Minibinder mutations against Helicobacter bilis DNA primase

A phenylalanine sits in a loop between two cysteines of the target, DNA primase from Helicobacter bilis, with a tyrosine on the adjoining strand. A 70-residue helical minibinder lies against this aromatic pair. All structures and binding changes here are computed, and none is measured at the bench.

Target sequence: MPTPLTKPLVCYHEKQTNTQGETMIAKERIQEVKDKDLVNVCERLGIELQKNGRNYVAICPFHIENKASFTINTQKNLWYCFGCGEGGDTIKLYMKMKNVNFVKAIDELSILA

Starting binder: QKKEEIKELLKLANEIYEKFKDDDEIRDNYEALIAAAGDILDDGDEEALEKALKHLRKFIAKYEKYKKKD

The binder's second helix crosses target Y80 and F82, and its third helix reaches them through H55. Each round mutates the running best and is compared with it.

Round 1 tries A37P. With it in place, predicted binding falls sharply. Binder A37, in helix 2, only grazes target F82, and the variant cannot be placed on the target with confidence. Proline lacks the amide hydrogen a helix needs, so it probably distorts this one. The starting design stays.

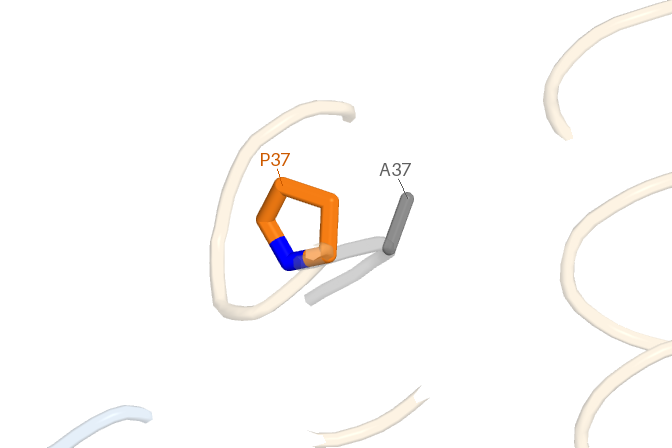
A37P laid onto the earlier pose, with the old side chain gray, the new one orange, and no target residue (blue elsewhere) near enough to draw. Only one of the repeated predictions is pictured each time, with dashes for its possible hydrogen bonds; the text goes by what most predictions agree on, which may be fewer bonds.

Round 2 pairs N29R with K58R. Predicted affinity following these mutations turns out higher. In helix 2, N29 only brushes the target, whereas R29 hydrogen-bonds to the backbone of target G85 and forms a salt bridge with E86, despite the nearby positive K92. Position 58, in helix 3, makes no steady contact either way. R29 is the likelier contributor, though it is not tested alone. This becomes the running best.

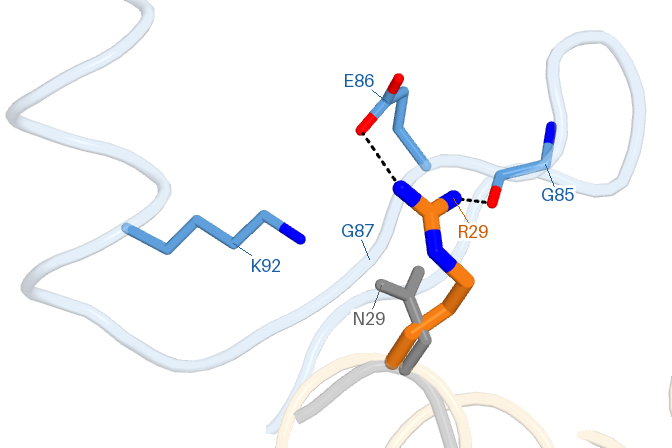
N29R beside target G85, E86, G87 and K92.

In round 3, variant A32G with D43H is modelled as affinity-lowering. Binder A32, in helix 2, rests against target Y80 and G87, while glycine scarcely reaches the surface. In a binder loop, H43 gives up the salt bridge D43 makes with target R54. Either loss could matter, and both mutations are dropped.

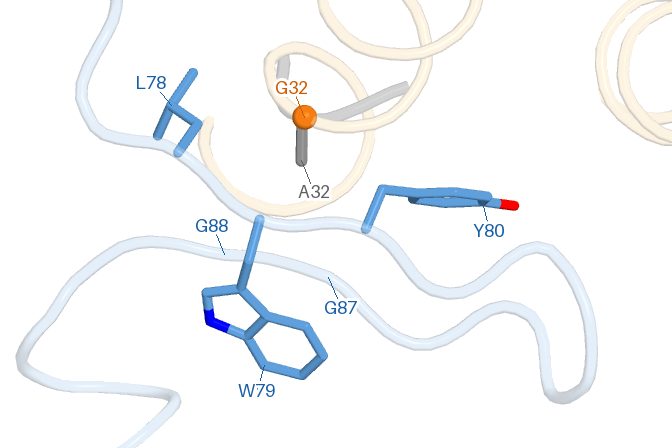
A32G near target L78, W79, Y80, G87 and G88.

In round 4, E15R appears in the model to have little effect on binding. This helix 1 position has no steady target contact with either charge, which fits the result. E15 stays.

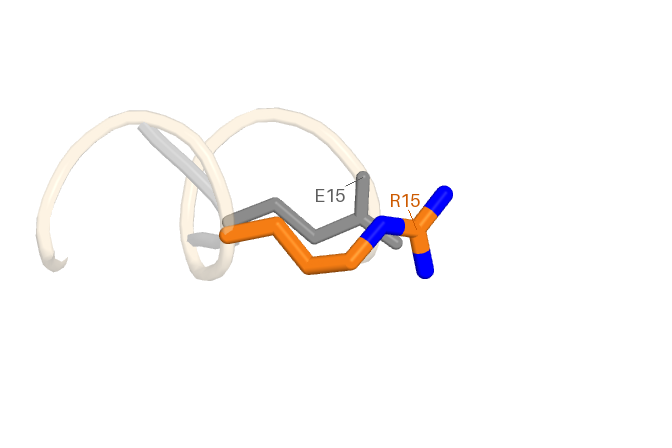
E15R, with the old binder laid onto the new pose and no target residue within drawing range.

In round 5, the D28T variant's predicted affinity increases. Binder D28, in helix 2, holds a negative charge close to target D89. Neutral threonine instead packs against G88 and D89, so relief of repulsion is a plausible cause. Binder E25, R29 and A32 also gain packing on target K92, G87 and L78, respectively. T28 joins the running best.

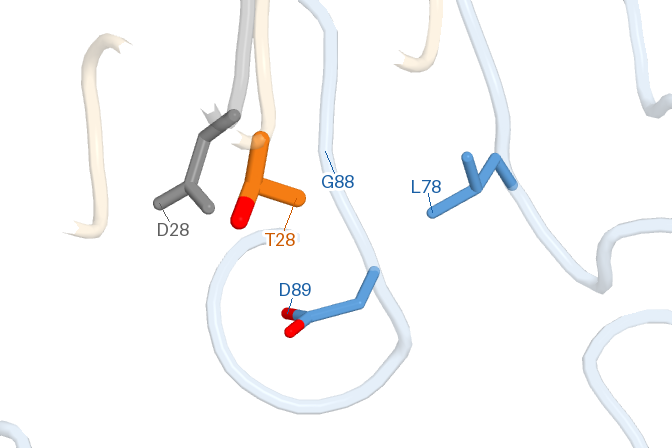
D28T beside target L78, G88 and D89.

Round 6 introduces E25K, and with it computed binding falls. Binder E25, in helix 2, lies against target K92 and forms a salt bridge with it. K25 makes no steady contact, as expected of a lysine facing another lysine, and binder R29 slips off target G87. E25 stays.

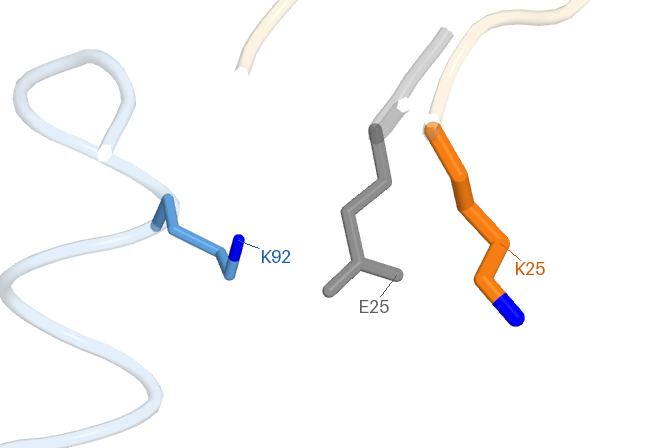
E25K and target K92.

Round 7 combines A37V and H55N, and predicted affinity turns out about unchanged. V37 skims target F82 much as alanine does. N55 on the binder reproduces the histidine's hydrogen bonds to target Y80 and the F82 backbone, and packs on both rings, so an amide seems able to stand in for imidazole. Binder R58 gains a hydrogen bond to the target C84 backbone, while E25, T28 and R29 lose some packing. Neither mutation is kept.

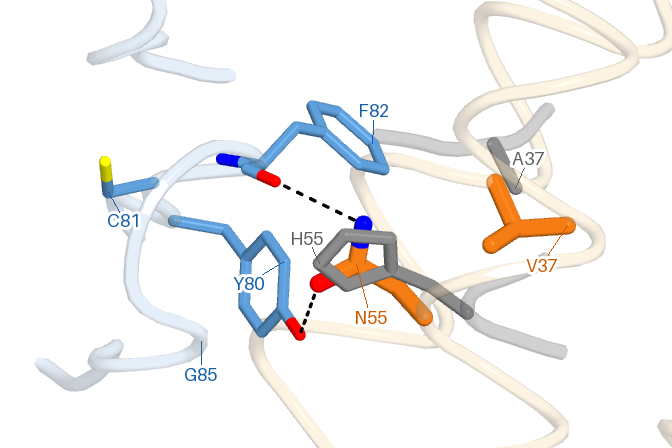
H55N and A37V with target Y80, C81, F82 and G85.

In round 8, variant E47K with H55A is predicted to be affinity-lowering. Both sit in helix 3. K47 loses the salt bridge E47 makes with target K67, and A55 still touches target Y80 and F82 but forms neither hydrogen bond. The pose shifts too. The two losses cannot be separated, and the running best stands.

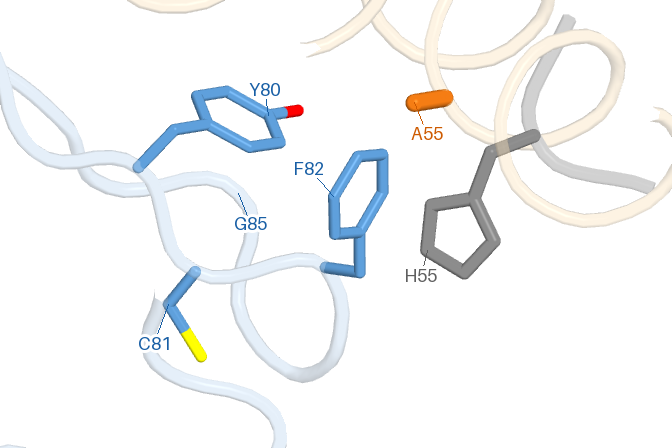
H55A with target Y80, C81, F82 and G85.

In round 9, L33E appears to impair modelled binding. Binder L33, in helix 2, packs on both target Y80 and F82. Glutamate keeps only Y80, the pose moves, and binder A32 loses its own hold on that ring. A charge is probably costly to bury against this aromatic surface. L33 stays.

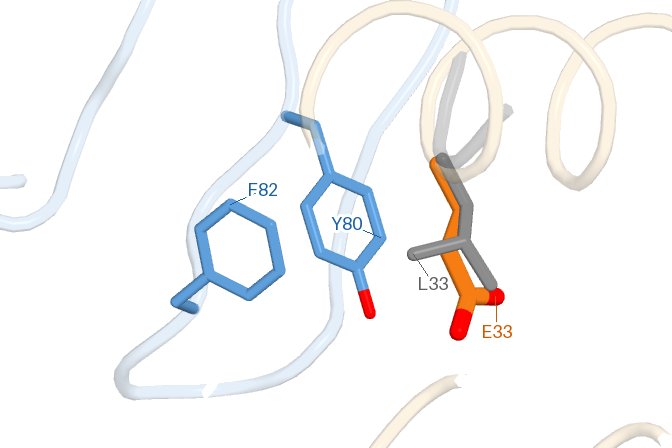
L33E against target Y80 and F82.

In round 10, the H55M variant's computed affinity decreases. Methionine still packs on target F82, but loses all contact with Y80 and the hydrogen bond to the F82 backbone. Hydrophobic bulk seems a poor substitute for the histidine's polar contacts, and the mutation is discarded.

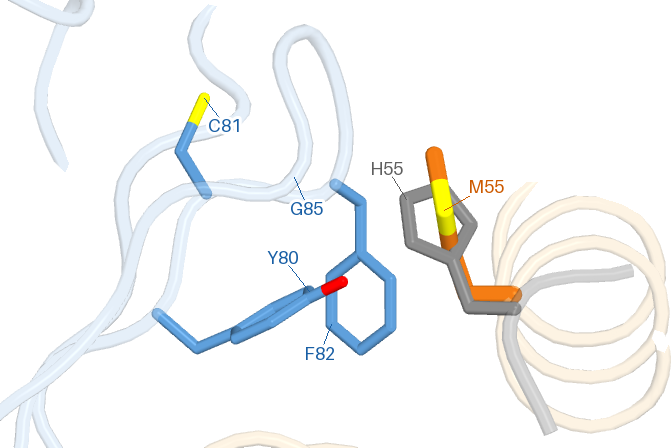
H55M with target Y80, C81, F82 and G85.

Round 11 makes K51R and A52G in helix 3. With both in place, predicted binding falls steeply. Position 51 packs on target F82 before and after, and position 52 just grazes it, so these contacts do not explain the drop. Binder E25, R29 and E31 lose packing elsewhere. Glycine may loosen the helix, but neither mutation is isolated, and neither is kept.

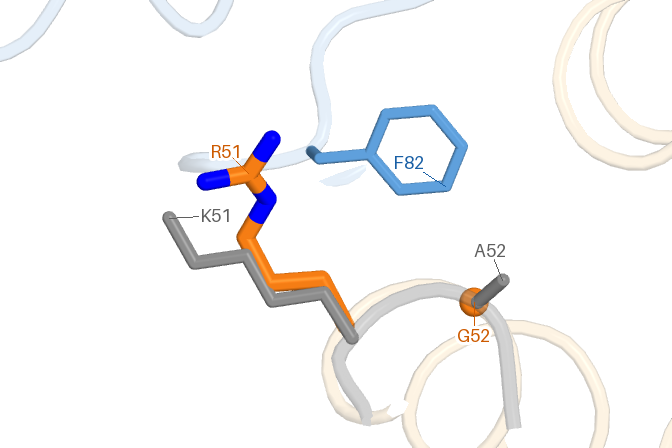
K51R and A52G beside target F82.

Round 12 tries H55W, and predicted affinity turns out lower. Tryptophan keeps the hydrogen bond to the target F82 backbone and packs on F82, C84 and G85, but leaves Y80. Since asparagine retains the Y80 hydrogen bond and alanine, methionine and tryptophan all lose it, that bond looks important. H55 stays.

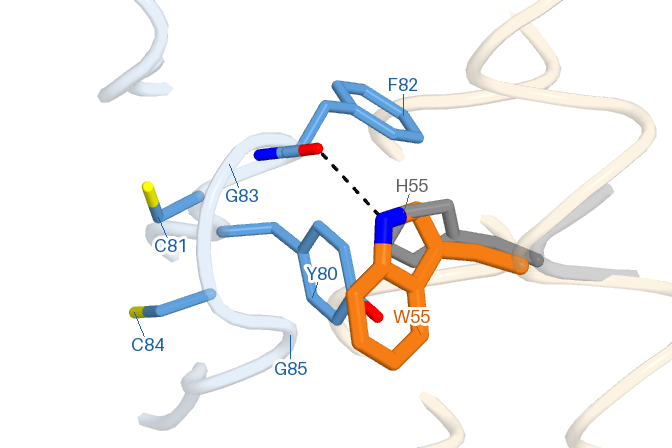
H55W with target Y80 and the stretch from C81 to G85.

In round 13, variant A32L is modelled as strongly affinity-lowering. Binder A32 now nestles against target L78 and Y80, and with leucine there no reliable complex emerges. The space probably has room for a methyl group and little more. The mutation is dropped.

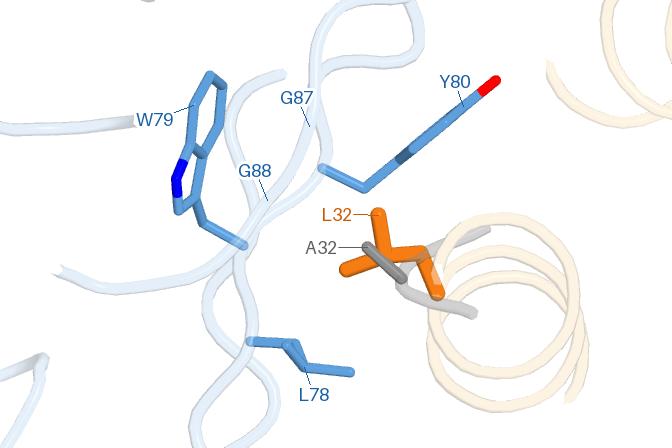
A32L near target L78, W79, Y80, G87 and G88.

In round 14, A32G with K69N appears to impair predicted binding. Glycine trades the packing on target L78 and Y80 for glancing contact, and binder T28 comes off target D89. Position 69, in a binder loop, has no steady contact in either form. A32G is common to this round and round 3, so it is the likelier cause, though never tested alone. The running best is unchanged.

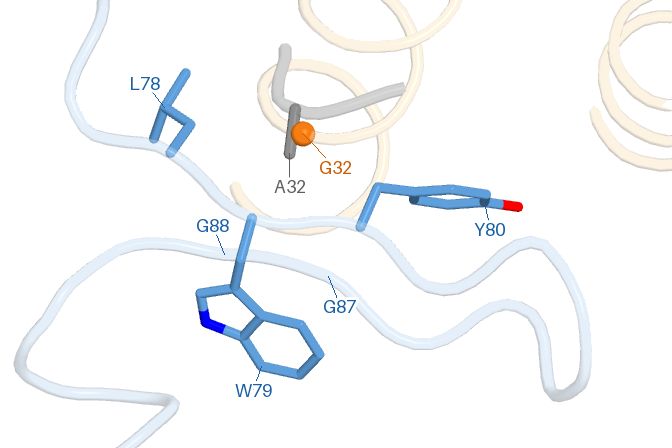
A32G with target L78, W79, Y80, G87 and G88.

In round 15, the variant with L33Q and A37G roughly maintains its predicted affinity. Q33 packs on target Y80 and F82, as leucine does, and adds a hydrogen bond to Y80. G37 still only brushes F82, and contacts elsewhere are both gained and lost. Glutamine resembles glutamate in shape, which suggests that charge is the trouble in round 9. Neither mutation is kept.

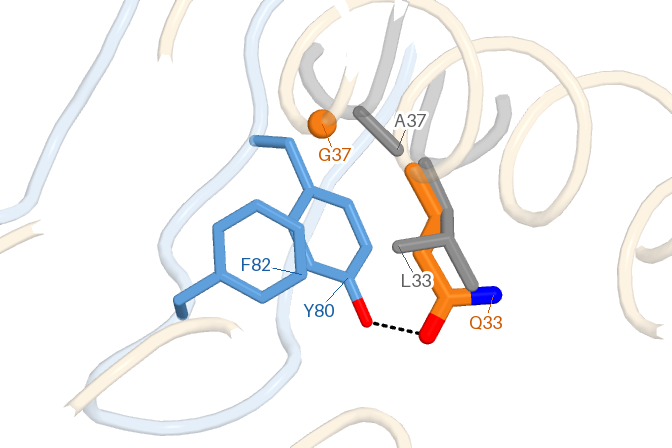
L33Q and A37G with target Y80 and F82.

Round 16 brings D22E and E31R, and with them computed binding rises. Position 22, in a binder loop, has no steady contact before or after. In helix 2, R31 packs on target L78 just as E31 does. The contacts do not account for the gain, or show which mutation supplies it. Both enter the running best.

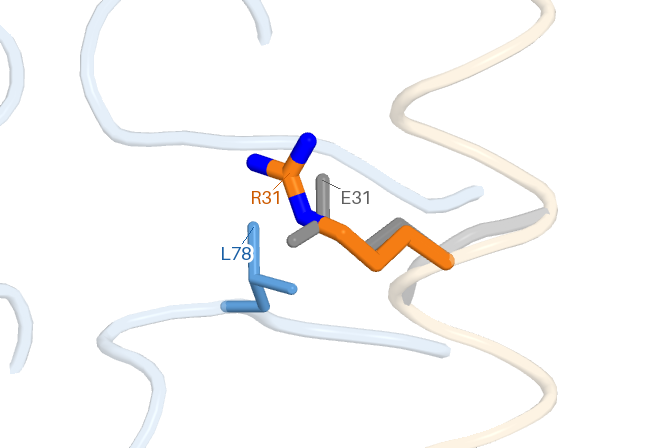
E31R beside target L78.

Round 17 tries D24E, and predicted affinity turns out lower. Both acids at this helix 2 position form a salt bridge with target K34. The variant even gains salt bridges from binder D39 and D42 to target R54, so the contacts leave the decline unexplained. D24 stays.

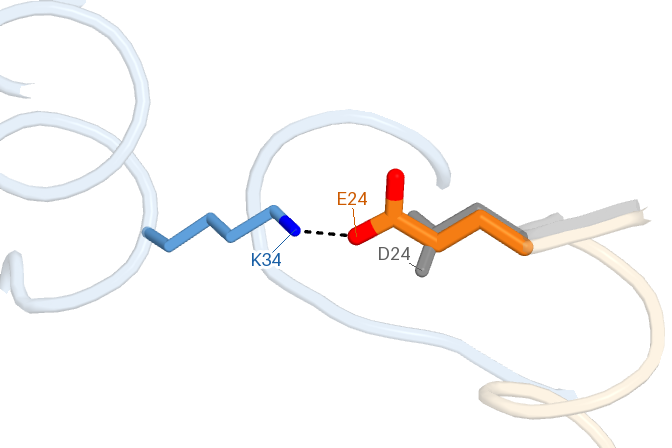
D24E and target K34.

The best design overall is the one from round 16, carrying D22E, D28T, N29R, E31R and K58R. Its modelled interface is confident, and its predicted binding is far better than that of the starting design.

Final binder: QKKEEIKELLKLANEIYEKFKEDDEIRTRYRALIAAAGDILDDGDEEALEKALKHLRRFIAKYEKYKKKD

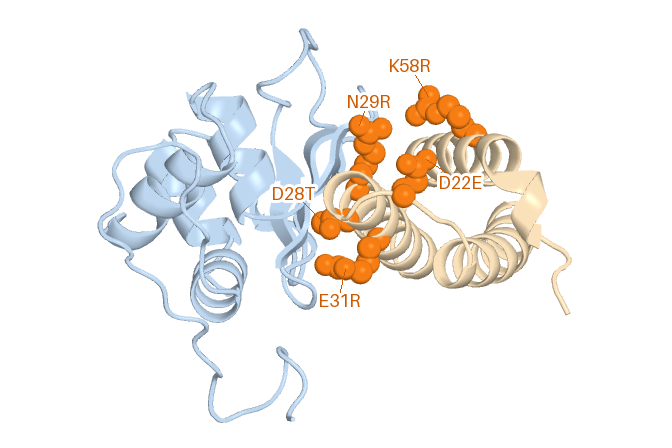
The final complex, with the target pale blue, the binder pale orange and the side chains that differ from the start as orange spheres.

The predictions favor a binder that covers target Y80 and F82 with an intact helix. They favor alanine at binder position 32, an uncharged side chain such as leucine or glutamine at 33, and histidine or perhaps asparagine at 55, bonding to both Y80 and the F82 backbone. Binder A36, I40 and K51 complete the packing on F82, and D39 hydrogen-bonds to target N55 and N73, although 36, 39 and 40 are never varied.

Around the rim, the modelled interface favors acids facing the target's lysines: D24 at K34, E25 at K92 and, less certainly, E47 at K67. It prefers neutral threonine at 28, beside target D89. Arginines at 29 and 31 pack on target G87 and L78, though each arrives with a second mutation. The predictions argue against proline at 37, leucine or probably glycine at 32, glutamate at 24 or 33, lysine at 25, the K51R and A52G pair, and any side chain at 55 that gives up the hydrogen bond to Y80.